# A nanobody against the helices of a DUF1904 protein

An aspartate on one of the target's helices faces the nanobody's CDR2 loop, offering a carboxylate to nearby hydrogen-bond donors. The target is a DUF1904 domain-containing protein, possibly a single domain of it. Nothing here is measured in a lab: every structure and every outcome comes from computation.

Target sequence: MPHIVFRGITTEQLKHISKPLVEELAEICECGTDNFTLELPSSTFVFNGEEIEAFPLIEVKWFERGQEIRNRFAKAITTYVMDFGLPEVEVVFTVFTESAYYINGKHCAS

Starting nanobody: QVQLVESGGGLVQAEGSLRLSCLVSGDVSNIYWMGWYRQAPGKQREFVARIFDSGNLDYADSVRGRFTISKDNSKKTLYLQMGSLQPEDTAVYYCRLVAPETYWGQGTQVTVSS

This is the structural model for those sequences.
Amino acid sequence: MPHIVFRGITTEQLKHISKPLVEELAEICECGTDNFTLELPSSTFVFNGEEIEAFPLIEVKWFERGQEIRNRFAKAITTYVMDFGLPEVEVVFTVFTESAYYINGKHCAS
Amino acid sequence: QVQLVESGGGLVQAEGSLRLSCLVSGDVSNIYWMGWYRQAPGKQREFVARIFDSGNLDYADSVRGRFTISKDNSKKTLYLQMGSLQPEDTAVYYCRLVAPETYWGQGTQVTVSS
Repeated sequence: MPHIVFRGITTEQLKHISKPLVEELAEICECGTDNFTLELPSSTFVFNGEEIEAFPLIEVKWFERGQEIRNRFAKAITTYVMDFGLPEVEVVFTVFTESAYYINGKHCAS
Repeated sequence: QVQLVESGGGLVQAEGSLRLSCLVSGDVSNIYWMGWYRQAPGKQREFVARIFDSGNLDYADSVRGRFTISKDNSKKTLYLQMGSLQPEDTAVYYCRLVAPETYWGQGTQVTVSS
């Protein structure tokens, strides 16, 4: 159930790449595309007391699949986002703990 | 009807070169990218190289510096120039076109002998 949070890109950019990106990520993870959630929150970037231009900062929240899968995941996201002509893309991973993830009141650790 | 037809495969000695071609027949709109995958006997199909509609290139680490992907839009053809070939490059090579729908070719065999 990867949940991917995009910052520093537009809604239209995310919509444009969402289908081919999720298809590629699902192939990497060997799972169905219905396991993926993409989110684009409103955000303001601040540096040194000033609002700055948002840069691509993508957070992947998932159940850990190992370093090799993570590297391929990050490369795929980076490749699609950089294709918009962006000079730098940051991707960070946050790992879910199964017993701390609940669906309809039941946690995922059985 | 969109079809991808690969050609240019064959037998070559180590350190040799081959050029693969993929002819796209039919009309395809909104192409995101085209690329090459390969599958060696008993292994999973793996990514080799792709070219985005923007012209941006992406290569697997194992082929970077040895393989060059390109396209000729007037001929509706995708190319893979393979140089410094090694026995480990032996595989069936598949053309892939990614648009709102994804298309695969039938594959062309590349065999690198030592």

Numbering runs sequentially along each chain, without an antibody scheme. The aspartate is the target's Asp83, which initially accepts hydrogen bonds from binder Ser54 and Asn56. Each variant is built on and compared with the best design so far, called the reference.

## CDR2 and CDR3 at the target's charged residues

The variant carrying N56T is predicted to outperform the starting design and becomes the reference. Threonine keeps the asparagine's hydrogen bond to target Asp83 and also nestles against that residue. Its branched side chain probably provides a closer fit without sacrificing a donor.

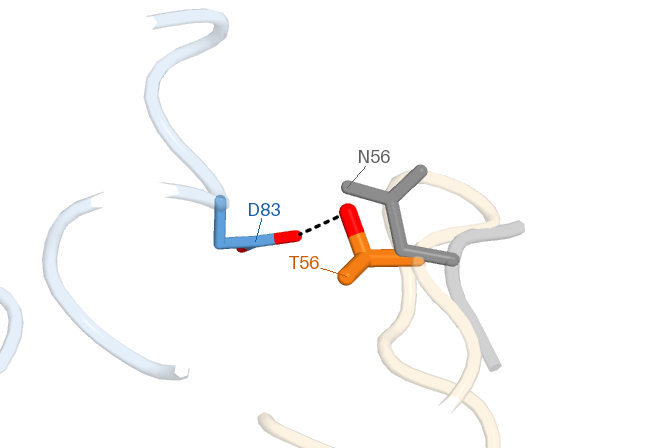
N56T beside target Asp83, with the old side chain gray, the new one orange and target residues blue. In every panel, a dashed line is a polar contact in that particular model; the text goes by what most predictions agree on, which may be fewer bonds.

With P100E in CDR3, the binder is expected to bind more strongly, and the edit is kept. Proline reaches target Lys19 through a backbone hydrogen bond. Glutamate preserves that bond and adds a salt bridge to the lysine, a likely source of the gain.

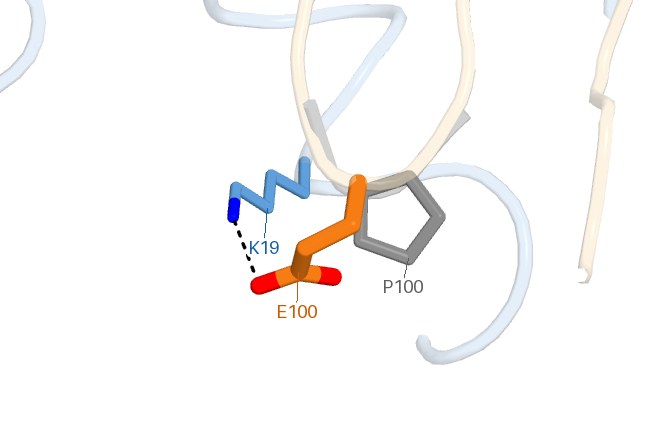
P100E beside target Lys19.

Owing to S54N, D58E and R96K together, the modelled complex weakens sharply. In the reference, binder Ser54 bonds to target Asp83, Asp58 pairs with target Lys75 and touches Thr79, and Arg96 pairs with target Glu27. The edits preserve charge but alter reach and shape. The variant cannot be placed reliably, and no single edit can be blamed.

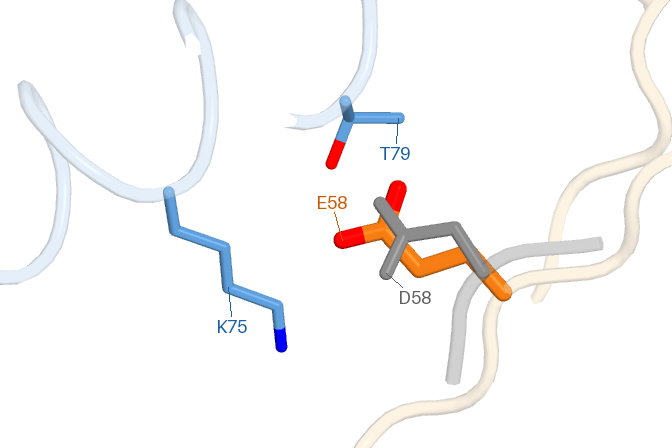
D58E with target Lys75 and Thr79.

## CDR1 and CDR2 across the helical face

The interface after Y32G and R50A is predicted to be far less stable. Binder Tyr32, in CDR1, rests on target His16 and Pro20, while Arg50, in CDR2, forms a salt bridge with target Glu24. Glycine and alanine remove both the ring and the charge, and no dependable binding arrangement emerges.

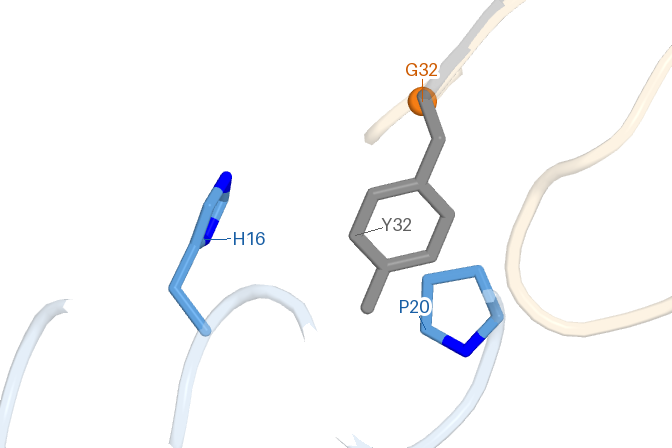
Y32G near target His16 and Pro20, overlaid on the reference's pose.

Carrying Y32L alone, the binder underperforms the reference in predicted binding. Leucine keeps contact with target Pro20 but trades His16 for Tyr80. Elsewhere, binder Val98 meets Pro20, and Arg96 loses its salt bridge to target Glu27. Tyrosine may span the histidine and proline better, though the lost bridge could also contribute.

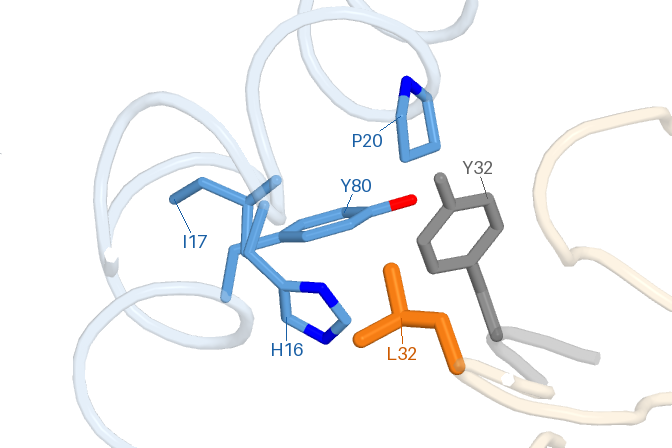
Y32L among target His16, Ile17, Pro20 and Tyr80.

If the binder receives S54K, it is expected to bind much less strongly. Serine's small hydroxyl bonds to target Asp83, whereas the lysine variant has no trustworthy placement. Opposite charges look attractive here, but a long side chain probably does not fit this close to the helix.

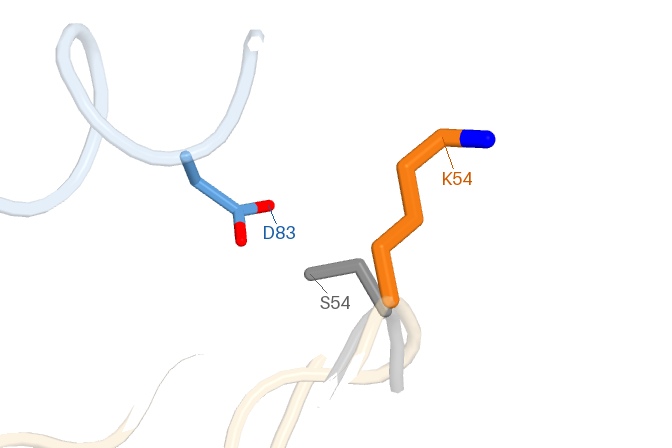
S54K near target Asp83, overlaid on the reference's pose.

Through F52M and Y59D, the computed complex strengthens, and both edits carry forward. Methionine covers the same target residues as phenylalanine (Thr79, Tyr80 and Asp83), and position 59 keeps its backbone hydrogen bond to target Lys75.

The contacts change around them. The backbones of binder Asp53 and Ser54 now bond to Asp83, and the serine's hydroxyl switches to that residue's backbone. Binder Glu100 loses its backbone bond to target Lys19. Flexible methionine may let CDR2 settle differently, but neither edit is tested alone.

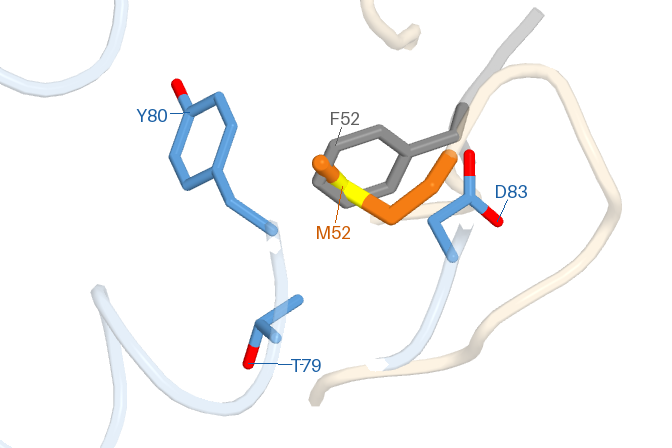
F52M against target Thr79, Tyr80 and Asp83.

After Y32D, R50L and D59V, the modelled interface is far less stable. The edits remove binder Tyr32, which now also bonds to the backbone of target His16, and the Arg50 bridge to target Glu24. Asp59 contacts target Lys75 through its backbone, which valine could in principle do too. With the variant's position unresolved, the individual costs remain unknown.

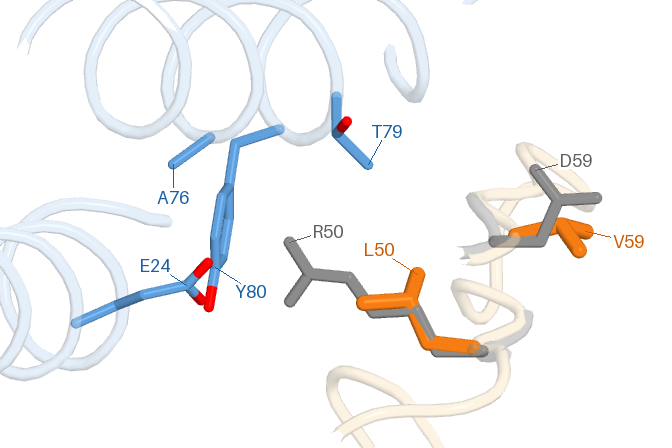
R50L and D59V with target Glu24, Ala76, Thr79 and Tyr80, overlaid on the reference's pose.

The variant carrying Y32F, R50K and E100D is predicted to fall far short of the reference. Phenylalanine lacks the hydroxyl of binder Tyr32, lysine lacks the forked guanidinium that Arg50 presents to target Glu24, and aspartate shortens Glu100, which by now only grazes target Lys19. No convincing complex is found, so even conservative edits can be costly together.

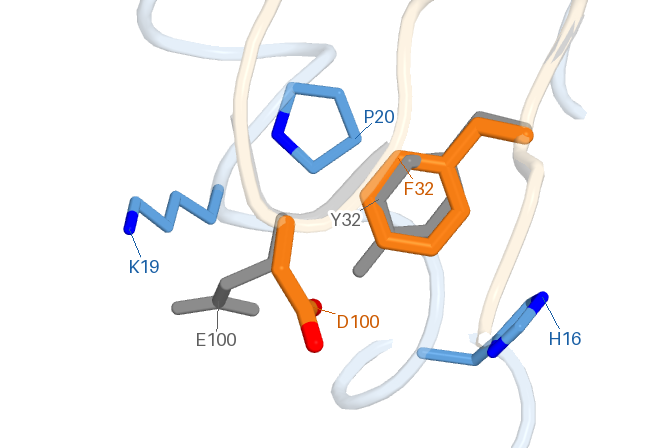
Y32F and E100D with target His16, Lys19 and Pro20, overlaid on the reference's pose.

## The CDR2 turn around Asp83

Given D53N, the binder is expected to bind about as strongly, and the reference stays. Both residues bond to target Asp83 through the backbone, which probably explains why removing the charge matters little.

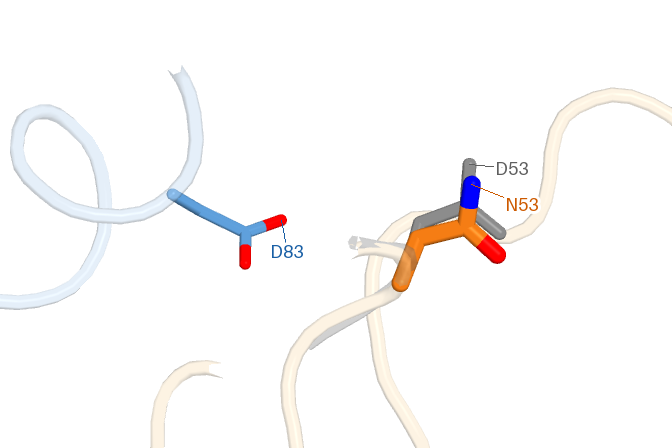
D53N beside target Asp83.

Owing to N30G, D53E and S54A, the predicted complex strengthens, making this variant the reference. Binder position 30 has no lasting target contact before or after. The longer Glu53 adds a hydrogen bond to target His16 while retaining its backbone bond to Asp83. Ala54 loses the serine's hydroxyl bond but keeps its own backbone bond and close contact with Asp83. The hydroxyl thus seems dispensable, although the gain belongs to the three edits jointly.

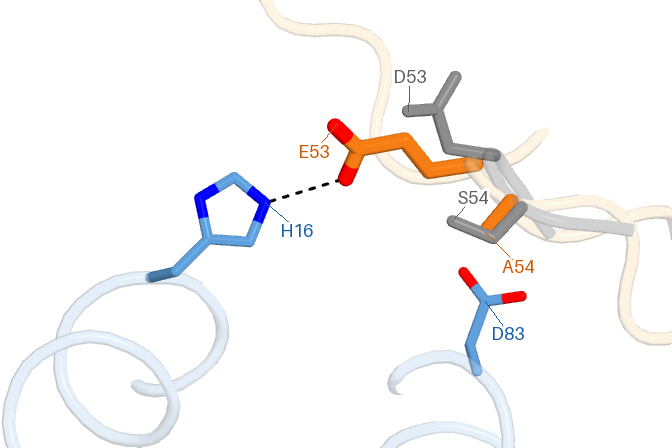
S54A and D53E with target His16 and Asp83.

The interface after T56L is computed to be about as stable as before, so threonine stays. Leucine gives up the side-chain hydrogen bond to target Asp83, keeps the backbone bond, and extends its packing to target Thr79 and Met82. The added nonpolar contact plausibly offsets the lost bond.

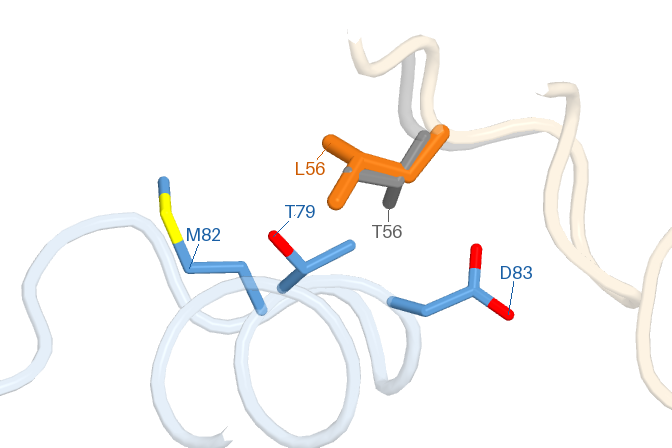
T56L against target Thr79, Met82 and Asp83.

## The contacts with Lys75, Glu24 and Lys19

With D58T, the binder underperforms the reference in predicted binding. Threonine still lies against target Thr79 but cannot reproduce the aspartate's salt bridge to target Lys75. That points to the negative charge as the useful feature.

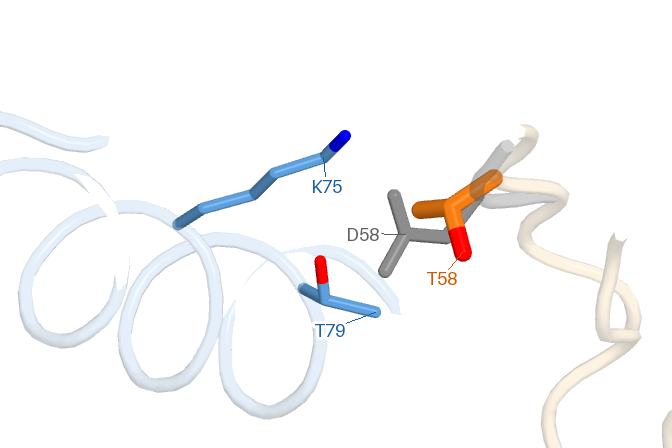
D58T with target Lys75 and Thr79.

If edited by R50V, the binder is expected to bind far less strongly. Short, neutral valine loses the salt bridge to target Glu24 and only brushes Thr79, while binder Asp58 exchanges its packing on Thr79 for a hydrogen bond. This edit isolates Arg50 and suggests that its loss could largely explain the earlier drops involving it.

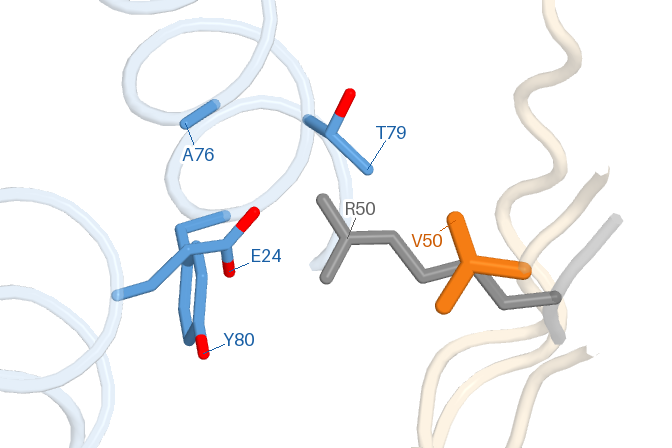
R50V with target Glu24, Ala76, Thr79 and Tyr80.

Under E100F, the modelled complex holds about as before, and the edit is not adopted. Glutamate has only marginal contact with target Lys19, whereas phenylalanine leans on it and restores the backbone hydrogen bond. These contacts do not explain the lack of gain, though the earlier salt bridge has already faded, leaving little to lose.

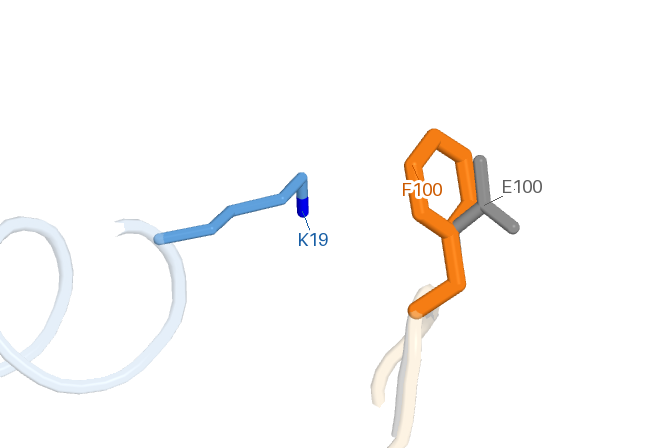
E100F beside target Lys19.

## CDR2 between the two helices

Following R50Q and G55S, the interface is predicted to be far less stable, with no well-defined arrangement. Glutamine cannot replace the charge of binder Arg50 opposite target Glu24. Serine adds a side chain at binder Gly55, whose backbone bonds to target Asp83, and might strain the turn. Losing arginine could suffice, so the serine's effect is unknown.

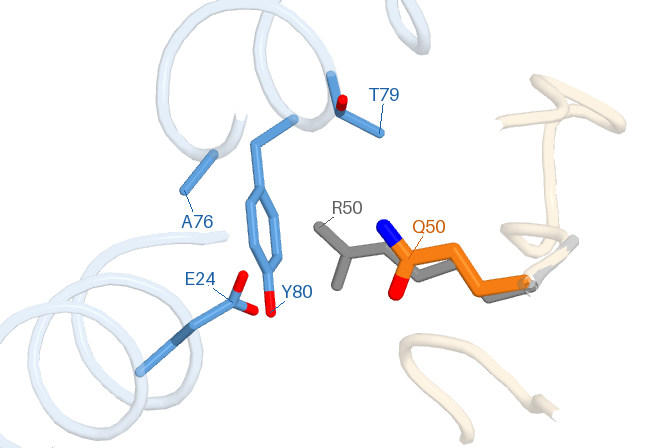
R50Q with target Glu24, Ala76, Thr79 and Tyr80, overlaid on the reference's pose.

The variant carrying E53F and T56S falls well below the reference in predicted binding. Phenylalanine keeps the backbone bond to target Asp83 but loses the hydrogen bond to His16. Serine retains the threonine's contacts with Asp83 despite lacking its methyl group. The one lost bond hardly explains so large a drop, and the two edits cannot be separated.

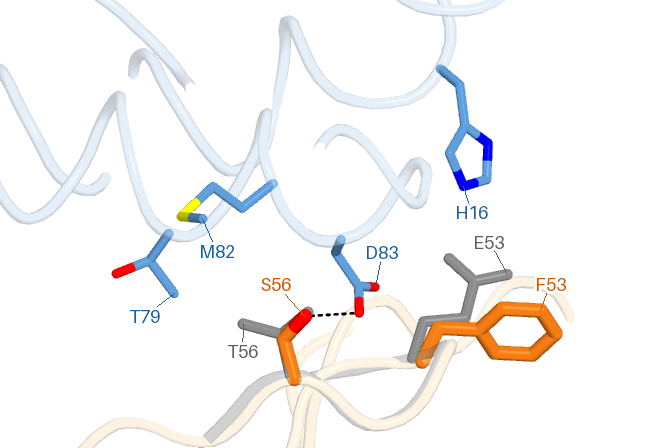
T56S and E53F with target His16, Thr79, Met82 and Asp83.

## What the target wants

The best design combines N30G, F52M, D53E, S54A, N56T, Y59D and P100E. It has a confidently modelled interface and is predicted to bind far better than the start.

Final nanobody: QVQLVESGGGLVQAEGSLRLSCLVSGDVSGIYWMGWYRQAPGKQREFVARIMEAGTLDDADSVRGRFTISKDNSKKTLYLQMGSLQPEDTAVYYCRLVAEETYWGQGTQVTVSS

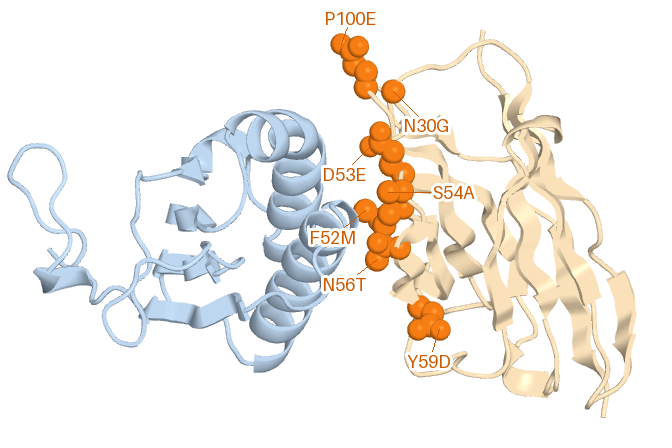
The final complex, with the target pale blue, the binder pale orange and side chains that differ from the start as orange spheres.

The predictions favor a CDR2 turn whose backbone, from binder position 53 through 56, hydrogen-bonds to target Asp83. Position 54 suits a small residue, and position 56 accepts threonine or leucine. Met52 and Glu53 belong to improved combinations, covering target Thr79 and Tyr80 and reaching His16, respectively.

Around that turn, the predictions favor binder Arg50 opposite target Glu24, Asp58 opposite Lys75, and Tyr32 over His16 and Pro20. Binder Trp33 on target Tyr80 and Arg96 opposite Glu27 also persist, though neither is tested alone. Position 100 takes glutamate or phenylalanine in the later design. The edits to avoid are those that replace Arg50, remove the charge at 58, put a long side chain at 54 or give up the tyrosine at 32.